# Reshaping a minibinder for an inhibitor I9 domain

A tyrosine near the target's C-terminus was the landmark of this site: its backbone paired with a binder strand while its side chain nestled among binder residues. The target was an inhibitor I9 domain-containing protein from Arabis alpina, and its partner an 84-residue minibinder. All structures and binding effects described here were computed, not observed in experiments.

Target sequence: MKITYSHRPLMKIYMVNVDLGVYHDDCKQYEQLLHKVISGRSPKDALVYCYKKIESGFAAKLTYEEAVKLKGEKGIFEVVEQKIYLIDVMKLNG

Starting binder: MYAMRYRNPELGLEIEVLYDPEEKVIRTYVRPPPGMRVTVELEAADGGLFIFVAVKLGGKRDYIRLIAELDEELFRQIKEVLAQ

In silico complex, binder last:
């Protein structure tokens, strides 16, 4: 019998696109929403950024299971993992 | 002058953020293919420049977070410029 050790659930950063008819572009409302789906930590710790100019919604650090739960909430259009890239800073005309 | 560049050949997308320390300005240039809408938002945090990118093409959306690590002095300068 083989025993496979599982790692703790990975958290990734998700972009959450919301219905502004349900949510009023308000960081506080996003914290209340997050409270419903996360466990073992504060909504403030999960909330990464409240988008007001670029998109309707927020970015949050979630496990896959939390992201799936969030996708089922009223007024959630999309929950999509952000693609993350490190880029270089180049000095020009030194 | 400092450049932070991202090129995505699959999307046909180029993004360039330039910081000019003499003028104390940040300029963002976006070169998308036809039909693509791109929006960009900048934030200085945690010792780096975060470049949030939303891409819309047809009915598809994609979200990209670019992270440029900055030395302490460059971070301080860019943070001050973004706070203006």
């Amino acid at each position: 019998m083989k025993i496979t050790y599982s790692h703790r659930p990975l958290m990734k950063i998700y972009m959450v696109n919301v219905d502004l008819g349900v949510y009023h572009d308000d960081c506080k409302q996003y914290e209340q929403l997050l409270h419903k789906v996360i466990s073992g930590r504060s909504p403030k710790d999960a909330l990464v950024y409240c988008y007001k100019k670029i998109e309707s919604g927020f970015a949050a650090k979630l496990t896959y299971e939390e992201a799936v739960k969030l996708k089922g909430e009223k007024g959630i259009f999309e929950v999509v993992e952000q693609k993350i890239y490190l880029i270089d800073v180049m000095k020009l005309n030194g | 002058m400092y450049a932070m560049r991202y090129r995505n050949p699959e999307l046909g997308l180029e993004i360039e953020v330039l910081y000019d320390p003499e003028e104390k300005v940040i300029r963002t240039y976006v070169r998308p293919p036809p039909g693509m809408r791109v929006t960009v938002e900048l934030e200085a945090a945690d010792g780096g420049l975060f470049i949030f990118v939303a891409v819309k093409l047809g009915g598809k959306r994609d979200y990209i977070r670019l992270i440029a690590e900055l030395d302490e002095e460059l971070f301080r300068q860019i943070k001050e410029v973004l706070a203006q």

Binder strand 6 made backbone hydrogen bonds with that tyrosine, target Tyr85, and with target Lys83 and Ile87. Strand 1 paired with target Met90 and Leu92, while strands 4 and 5 covered target Tyr49, Tyr51 and Ile54. Each step placed several mutations together in the current lead, the best binder so far. Residues below are the binder's unless assigned to the target.

## Step 1

Y63F, L66W and L74F left the binder's predicted hold far looser than the starting design's. On strand 6, Tyr63 had rested against target Met15, Glu55 and Val80, and Leu66 against target Tyr85 and Ile87; Leu74, in the helix, was peripheral. The variant could not be placed reliably, so the missing hydroxyl and the bulky tryptophan were only suspects.

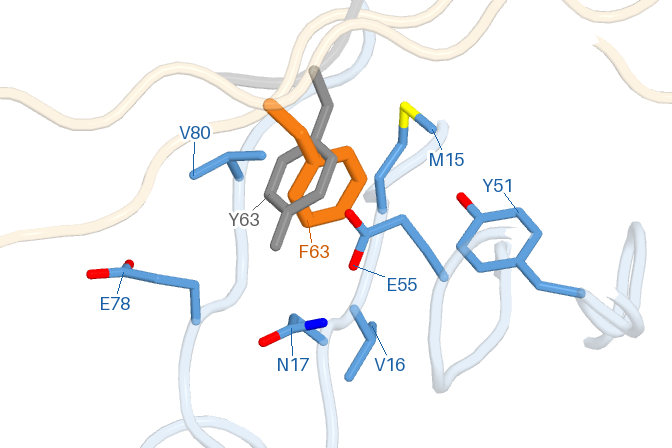
Y63F, with the old side chain gray, the new one orange, and target residues including Met15, Glu55 and Val80 blue. Only one of the repeated predictions is pictured each time, with dashes for its possible hydrogen bonds; some don't hold up in repeat predictions, and the text doesn't count them.

## Step 2

For Y6F, D62H and E69P, the computed verdict was a roughly equivalent binder, and the lead stayed. Phe6 still lay against target Tyr85, suggesting that the hydroxyl was dispensable. His62 gave up a salt bridge to target Lys83, and strand 5 lost some packing. Perhaps in compensation, Pro69 met target Leu86 and Arg61 paired with target Glu78.

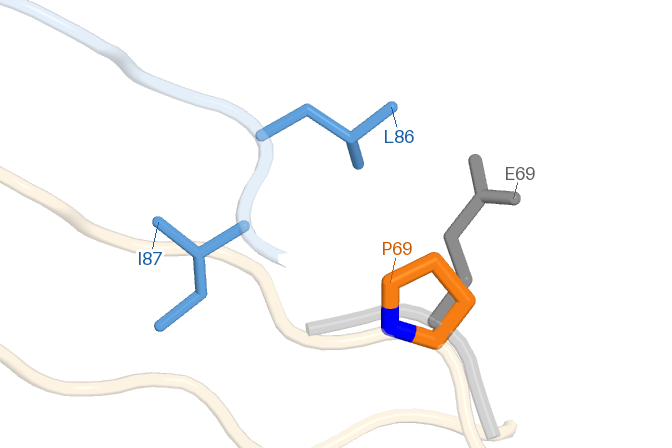
E69P beside target Leu86 and Ile87.

## Step 3

With T39N, R65E and L66G, predicted affinity fell sharply. Thr39 had touched target Ile54, while Arg65 and Leu66 sat within the paired stretch of strand 6. No trustworthy complex emerged. Glycine removes a packing side chain and makes the backbone more flexible, which may have undermined that strand.

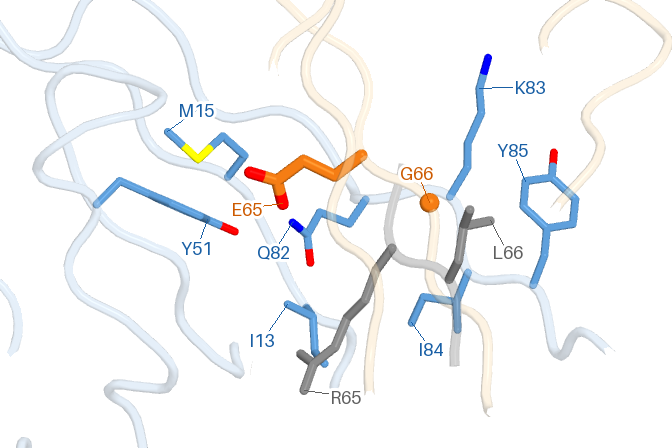
R65E and L66G, laid onto the earlier design's pose, near target Gln82, Lys83 and Tyr85.

## Step 4

F52L, A54R and K56R, all on strand 5, loosened the modelled hold. Phe52 had leaned on target Tyr49 and Tyr51, and Ala54 on target Ile54 and Glu55; Lys56 had no regular partner. The new contacts were uncertain, but losing a ring or crowding the alanine's place could have hurt.

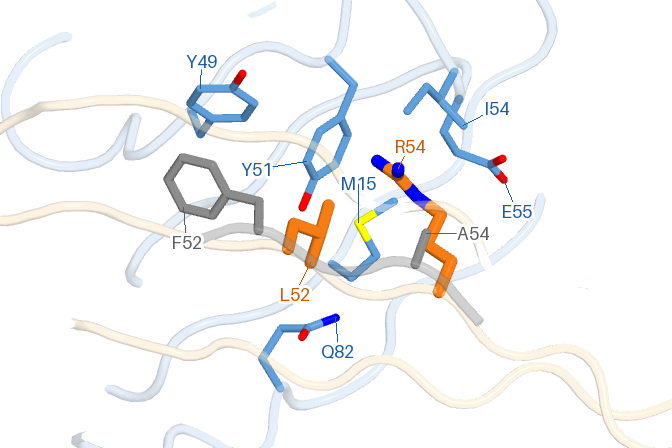
A54R and F52L with target Tyr49, Tyr51, Ile54 and Glu55.

## Step 5

The verdict on Y2M, Y6L and I64L was a predicted severe impairment. Tyr2 had covered target Val89 and Lys91, while Tyr6 and Ile64 both met target Tyr85. Removing two broad rings from strand 1 may have cost packing surface, though no dependable arrangement was available to check.

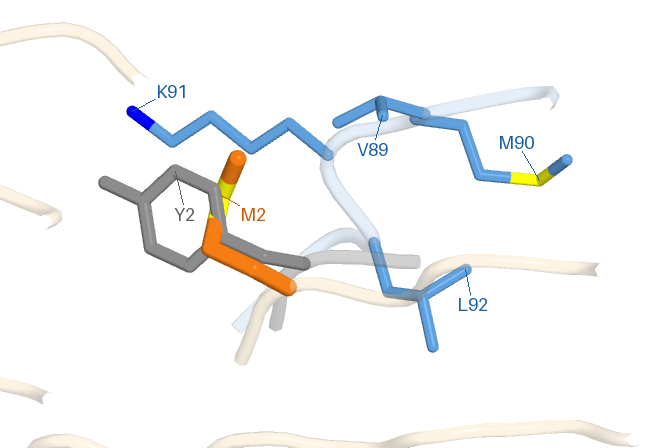
Y2M alongside target Val89, Met90, Lys91 and Leu92.

## Step 6

Expected affinity dropped steeply with Y2A, Y63I and A68M. Two tyrosines that had lain against the target became smaller aliphatic residues, while Ala68, next to target Ile87, grew longer. The binder's position was unresolved, leaving lost packing and new crowding both plausible.

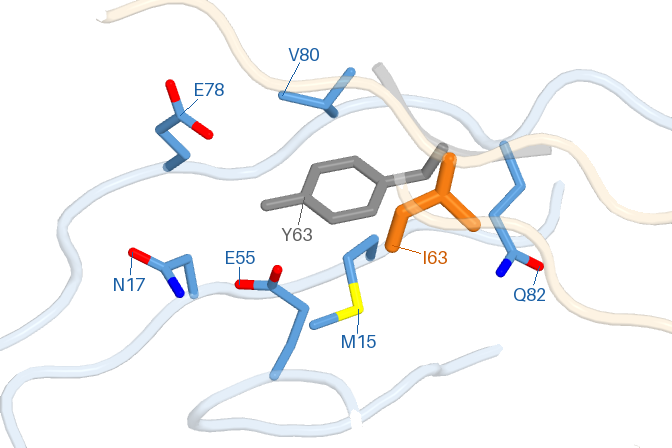
Y63I, laid onto the earlier design's pose, near target Met15, Glu55 and Val80.

## Step 7

A3F, A54P and Y63F weakened the predicted hold. Ala3 had made a backbone hydrogen bond with target Met90 and touched target Leu92. Proline lacks an amide hydrogen and may have distorted strand 5 beside target Ile54, and Tyr63 again lost its hydroxyl. Without a reliable structure, these remained guesses.

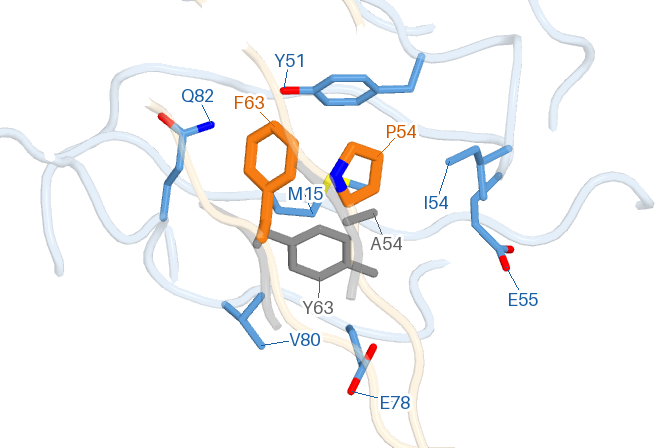
Y63F and A54P with target Met15, Ile54, Glu55 and Val80.

## Step 8

For E41T, R65Q and L70H, the computed verdict was an impaired binder. Glu41, on strand 4, had hydrogen-bonded to target Tyr49, Arg65 had lain against target Gln82, and loop residue Leu70 had only grazed target Val89. Threonine may have been too short to replace the glutamate, but the variant's contacts could not be established.

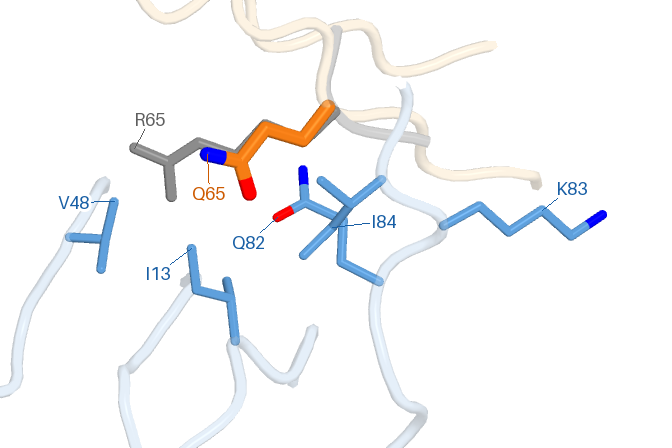
R65Q near target Ile13, Gln82 and Ile84.

## Step 9

Predicted affinity decreased with V40L, F52T and A68L. Val40 had brushed target Ile54, and Ala68 had sat against target Ile87; both became bulkier. Threonine at 52 would offer target Tyr49 and Tyr51 less surface than a ring, a possible cause that the uncertain model could not confirm.

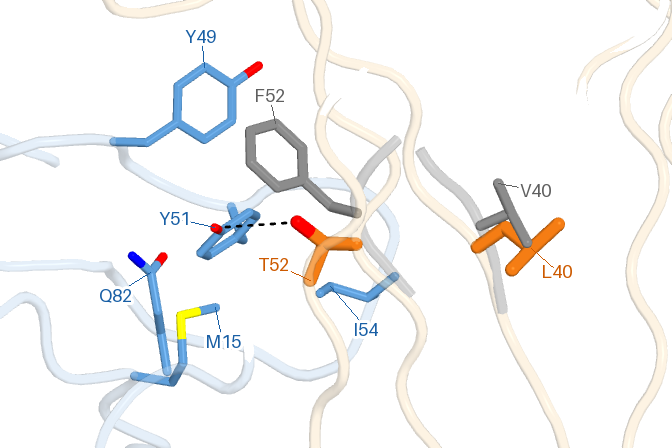
F52T and V40L with target Tyr49, Tyr51 and Ile54.

## Step 10

A3L, F52W and A54W left the modelled hold much looser. All three enlarged side chains that already touched the target, and no convincing bound arrangement was found. Two tryptophans on one face of strand 5 may have overfilled the space by target Tyr49, Tyr51 and Ile54.

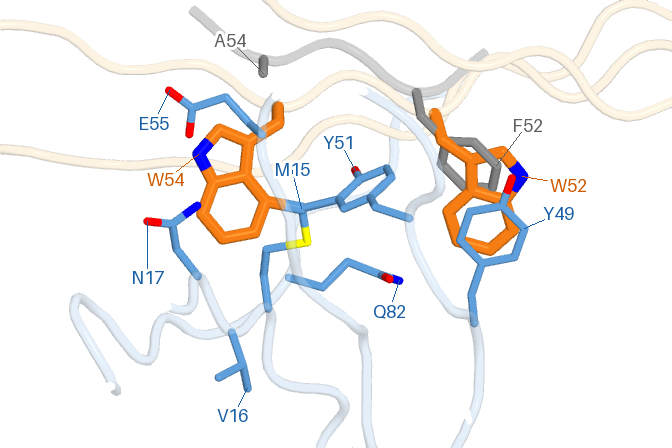
F52W and A54W near target Tyr49, Tyr51 and Glu55.

## Step 11

K56Q, D62S and I64L gave a binder predicted to be about equivalent, and were not kept. Gln56, like the lysine, found no steady partner. Leu64 preserved hydrophobic contact with target Tyr85 and also reached target Lys83. Ser62 lost the salt bridge to that lysine, and Arg61 its hydrogen bond to target Asn17, suggesting that neither was essential.

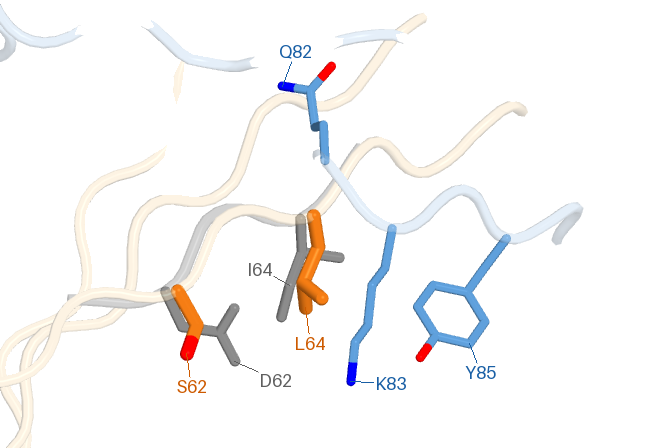
I64L and D62S beside target Gln82, Lys83 and Tyr85.

## Step 12

Computed affinity was roughly maintained with R61W, R65K and E69Q, so the starting design remained the current lead. Trp61 lay against target Glu55 where arginine had formed a salt bridge, and Arg37 took over the charge pairing, perhaps offsetting that loss and some packing lost nearby. Lys65 reproduced its predecessor's contacts, and Gln69 stayed marginal.

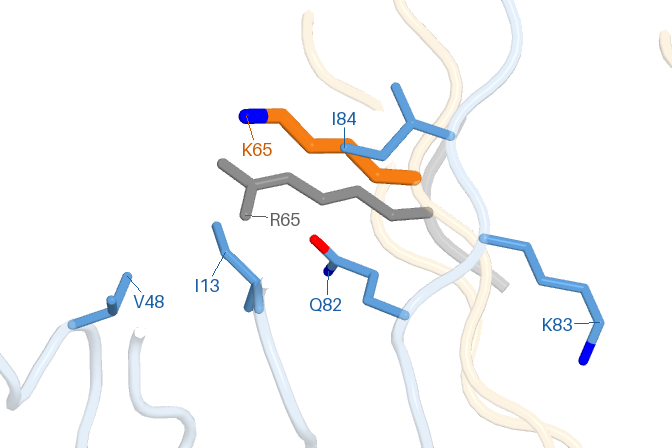
R65K near target Gln82, Lys83 and Ile84.

## Step 13

F52H, V53M and D62E left the predicted hold far tighter, and this variant became the current lead. His52 kept a ring against target Tyr49 and Tyr51 and added a hydrogen bond to the latter. Glu41 gained packing with target Tyr51 and hydrogen bonds to the backbone of target Lys52 and Lys53. Met53 still only skimmed target Ile54, Glu62 retained the salt bridge to target Lys83, and a few contacts elsewhere lapsed.

A compact polar ring suits tyrosines, which offer both a flat surface and a hydroxyl. The richer hydrogen bonding plausibly explained the gain, although no single mutation could be credited.

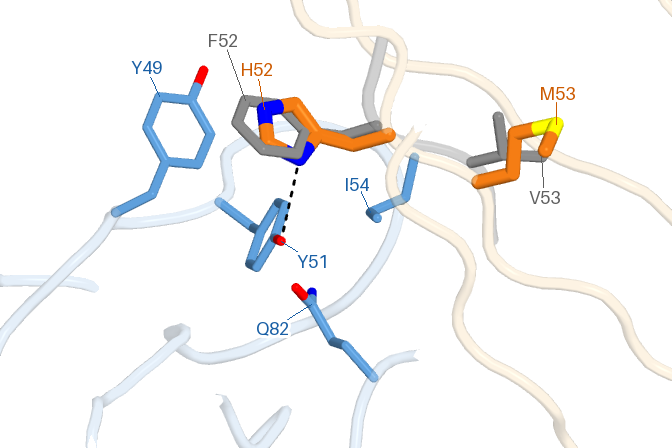
F52H and V53M with target Tyr49, Tyr51 and Ile54.

## Step 14

For I15V, A45D and G48E, the computed verdict was an improved binder, and all three were carried forward into the current lead. These positions, on strands 2, 4 and 5, had no lasting contact with the target before or after. Met4 newly reached target Ile87, but the contacts did not really explain the improvement.

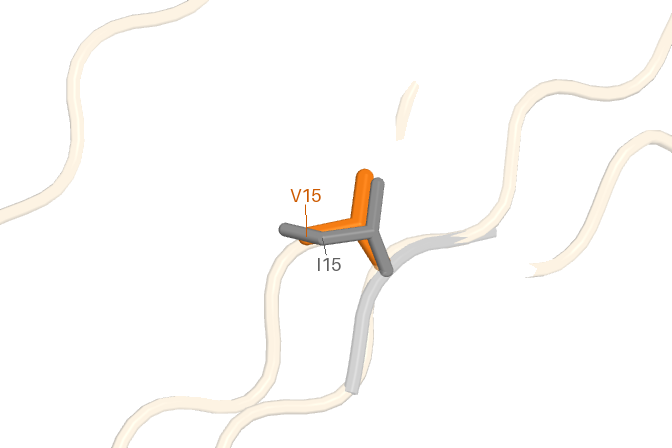
I15V, with no target residue close enough to be drawn.

## Step 15

Predicted affinity fell far below the current lead's with A3I, Y63I and I67L. Ile3 and Leu67 preserved their predecessors' contacts. Ile63 kept only target Met15, losing contact with target Val80, packing and a hydrogen bond with target Glu55, and the backbone bond to target Lys83. Tyr6 also came off target Tyr85. Position 63 was thus the likeliest cause, since a short branched side chain cannot match tyrosine's reach.

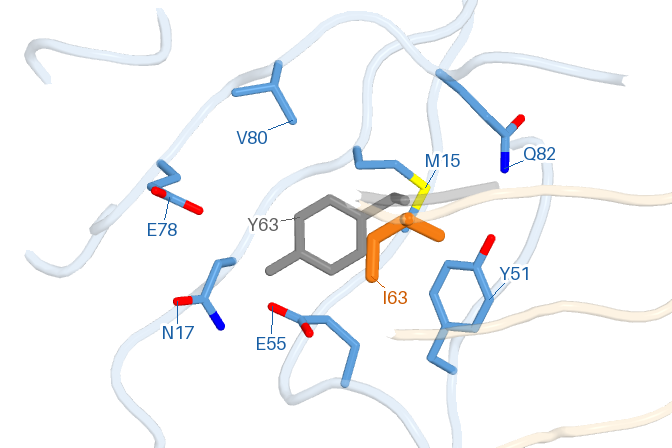
Y63I among target Met15, Glu55 and Val80.

## Step 16

Y2V, M53L and E62A left the expected hold about as it was, and the lead stood. Val2 made only glancing contact where tyrosine had covered target Val89 and Lys91, though Met1 settled against target Leu92. Leu53 remained peripheral. Ala62 could not pair with target Lys83, a further sign that this salt bridge mattered little.

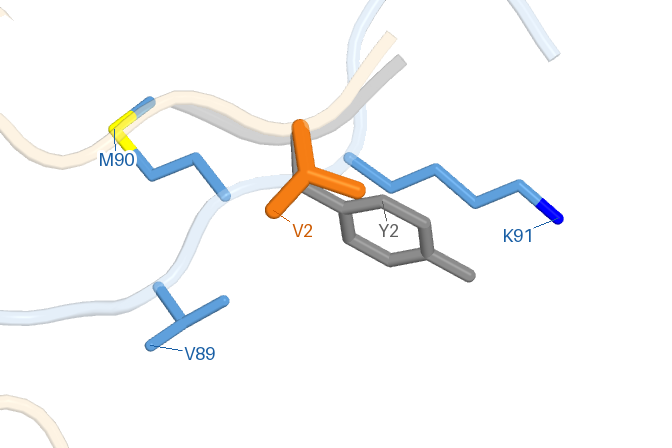
Y2V beside target Val89, Met90 and Lys91.

## Step 17

The verdict on Y2S, Y6L and Y63M was a binder predicted to be greatly impaired. Ser2 scarcely reached the target, while Leu6 still met target Tyr85. Met63 kept its backbone bond and found other packing, but lost target Val80 and the hydrogen bond to target Glu55. The bond from His52 to target Tyr51 also vanished. New contacts elsewhere apparently could not replace these particular ones.

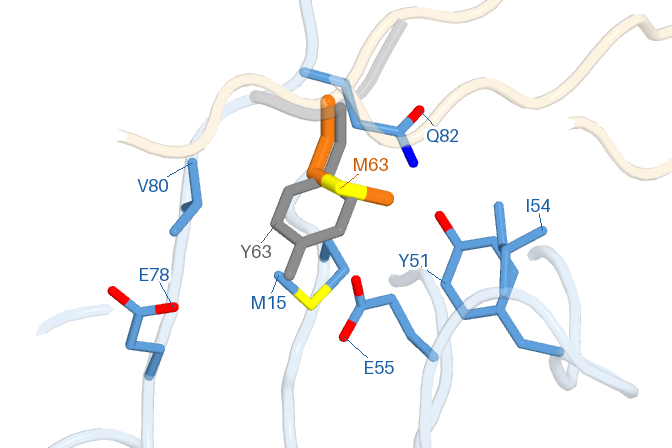
Y63M with target Met15, Tyr51, Glu55, Val80 and Gln82.

## Step 18

Modelled affinity held roughly steady with D46G, M53V and E69P, which were not adopted. Position 46 lay in a loop without target partners, Val53 lost a faint touch on target Ile54, and Pro69 only brushed target Ile87 and Val89. Met4 slipped off target Ile87 at no evident cost. These positions seemed to lie outside the core of the interface.

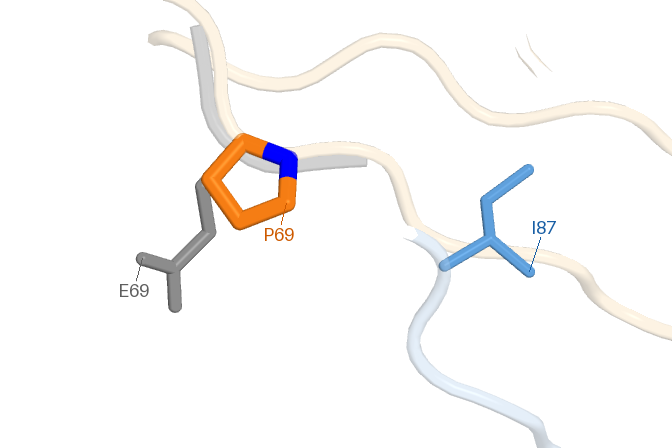
E69P beside target Ile87.

## Step 19

K56R, I64A and R65K loosened the predicted hold and were discarded. In the current lead, Lys56 paired with target Glu55; Arg56 kept that bridge and added a bond to the backbone of target Ile54. Ala64 touched target Lys83 and Tyr85, but offered less hydrophobic surface than isoleucine. Lys65 kept the strand pairing while losing arginine's hydrogen bond to target Gln82 and contact with target Ile13. Arg65 had lacked those contacts in the starting design, which might explain why R65K was tolerated in step 12, though I64A could equally have been responsible here.

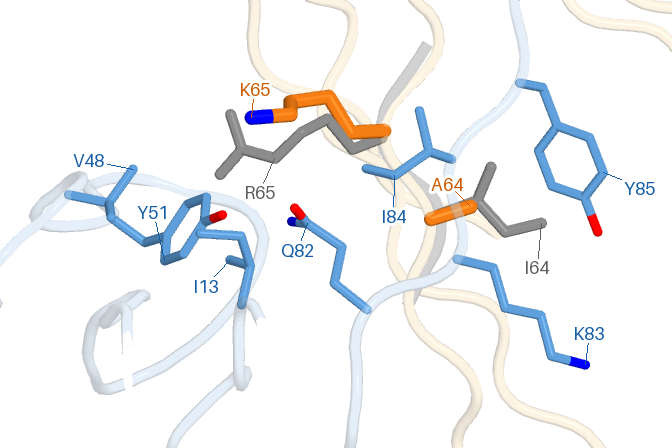
R65K and I64A near target Ile13, Gln82, Lys83 and Tyr85.

## The final design and what this target wants

The best design came from step 14. It carried I15V, A45D, G48E, F52H, V53M and D62E, and was predicted to bind far better than the start, with a confidently modelled interface.

Final binder: MYAMRYRNPELGLEVEVLYDPEEKVIRTYVRPPPGMRVTVELEADDGELFIHMAVKLGGKREYIRLIAELDEELFRQIKEVLAQ

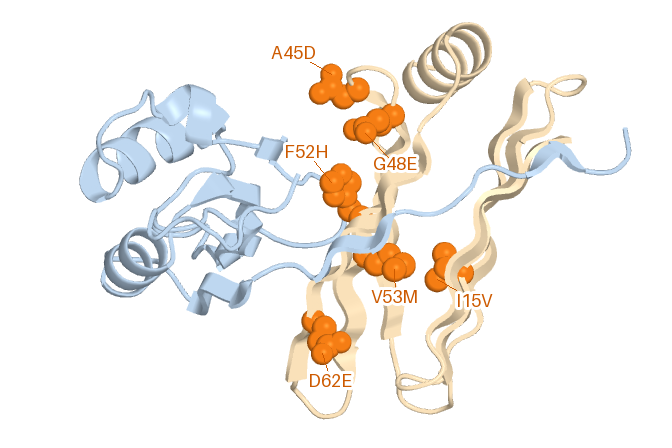
The whole final complex, with the target pale blue, the binder pale orange, and side chains that differ from the start as orange spheres.

The predictions favored a binder that paired strand 6 with target Lys83, Tyr85 and Ile87, and strand 1 with target Met90 and Leu92. Substantial hydrophobic side chains at 6, 64, 66 and 67 covered target Ile84 through Ile87. At 63 they favored tyrosine, which both packed against target Met15 and Val80 and hydrogen-bonded to target Glu55. Every variant replacing it fared worse, though always alongside other mutations.

Opposite target Tyr49 and Tyr51, the preferred arrangement was a compact hydrogen-bonding ring, His52, supported by Glu41, with a small Ala54 beside target Ile54. Positive side chains at 56 and 61 complemented target Glu55, and arginine seemed worth keeping at 65. Positions 53, 62 and 69 were forgiving.

The predictions argued against bulk or proline at 54, glycine or tryptophan at 66, and removing both rings from positions 2 and 6 at once. Since mutations always came in groups, each of these preferences remained an inference.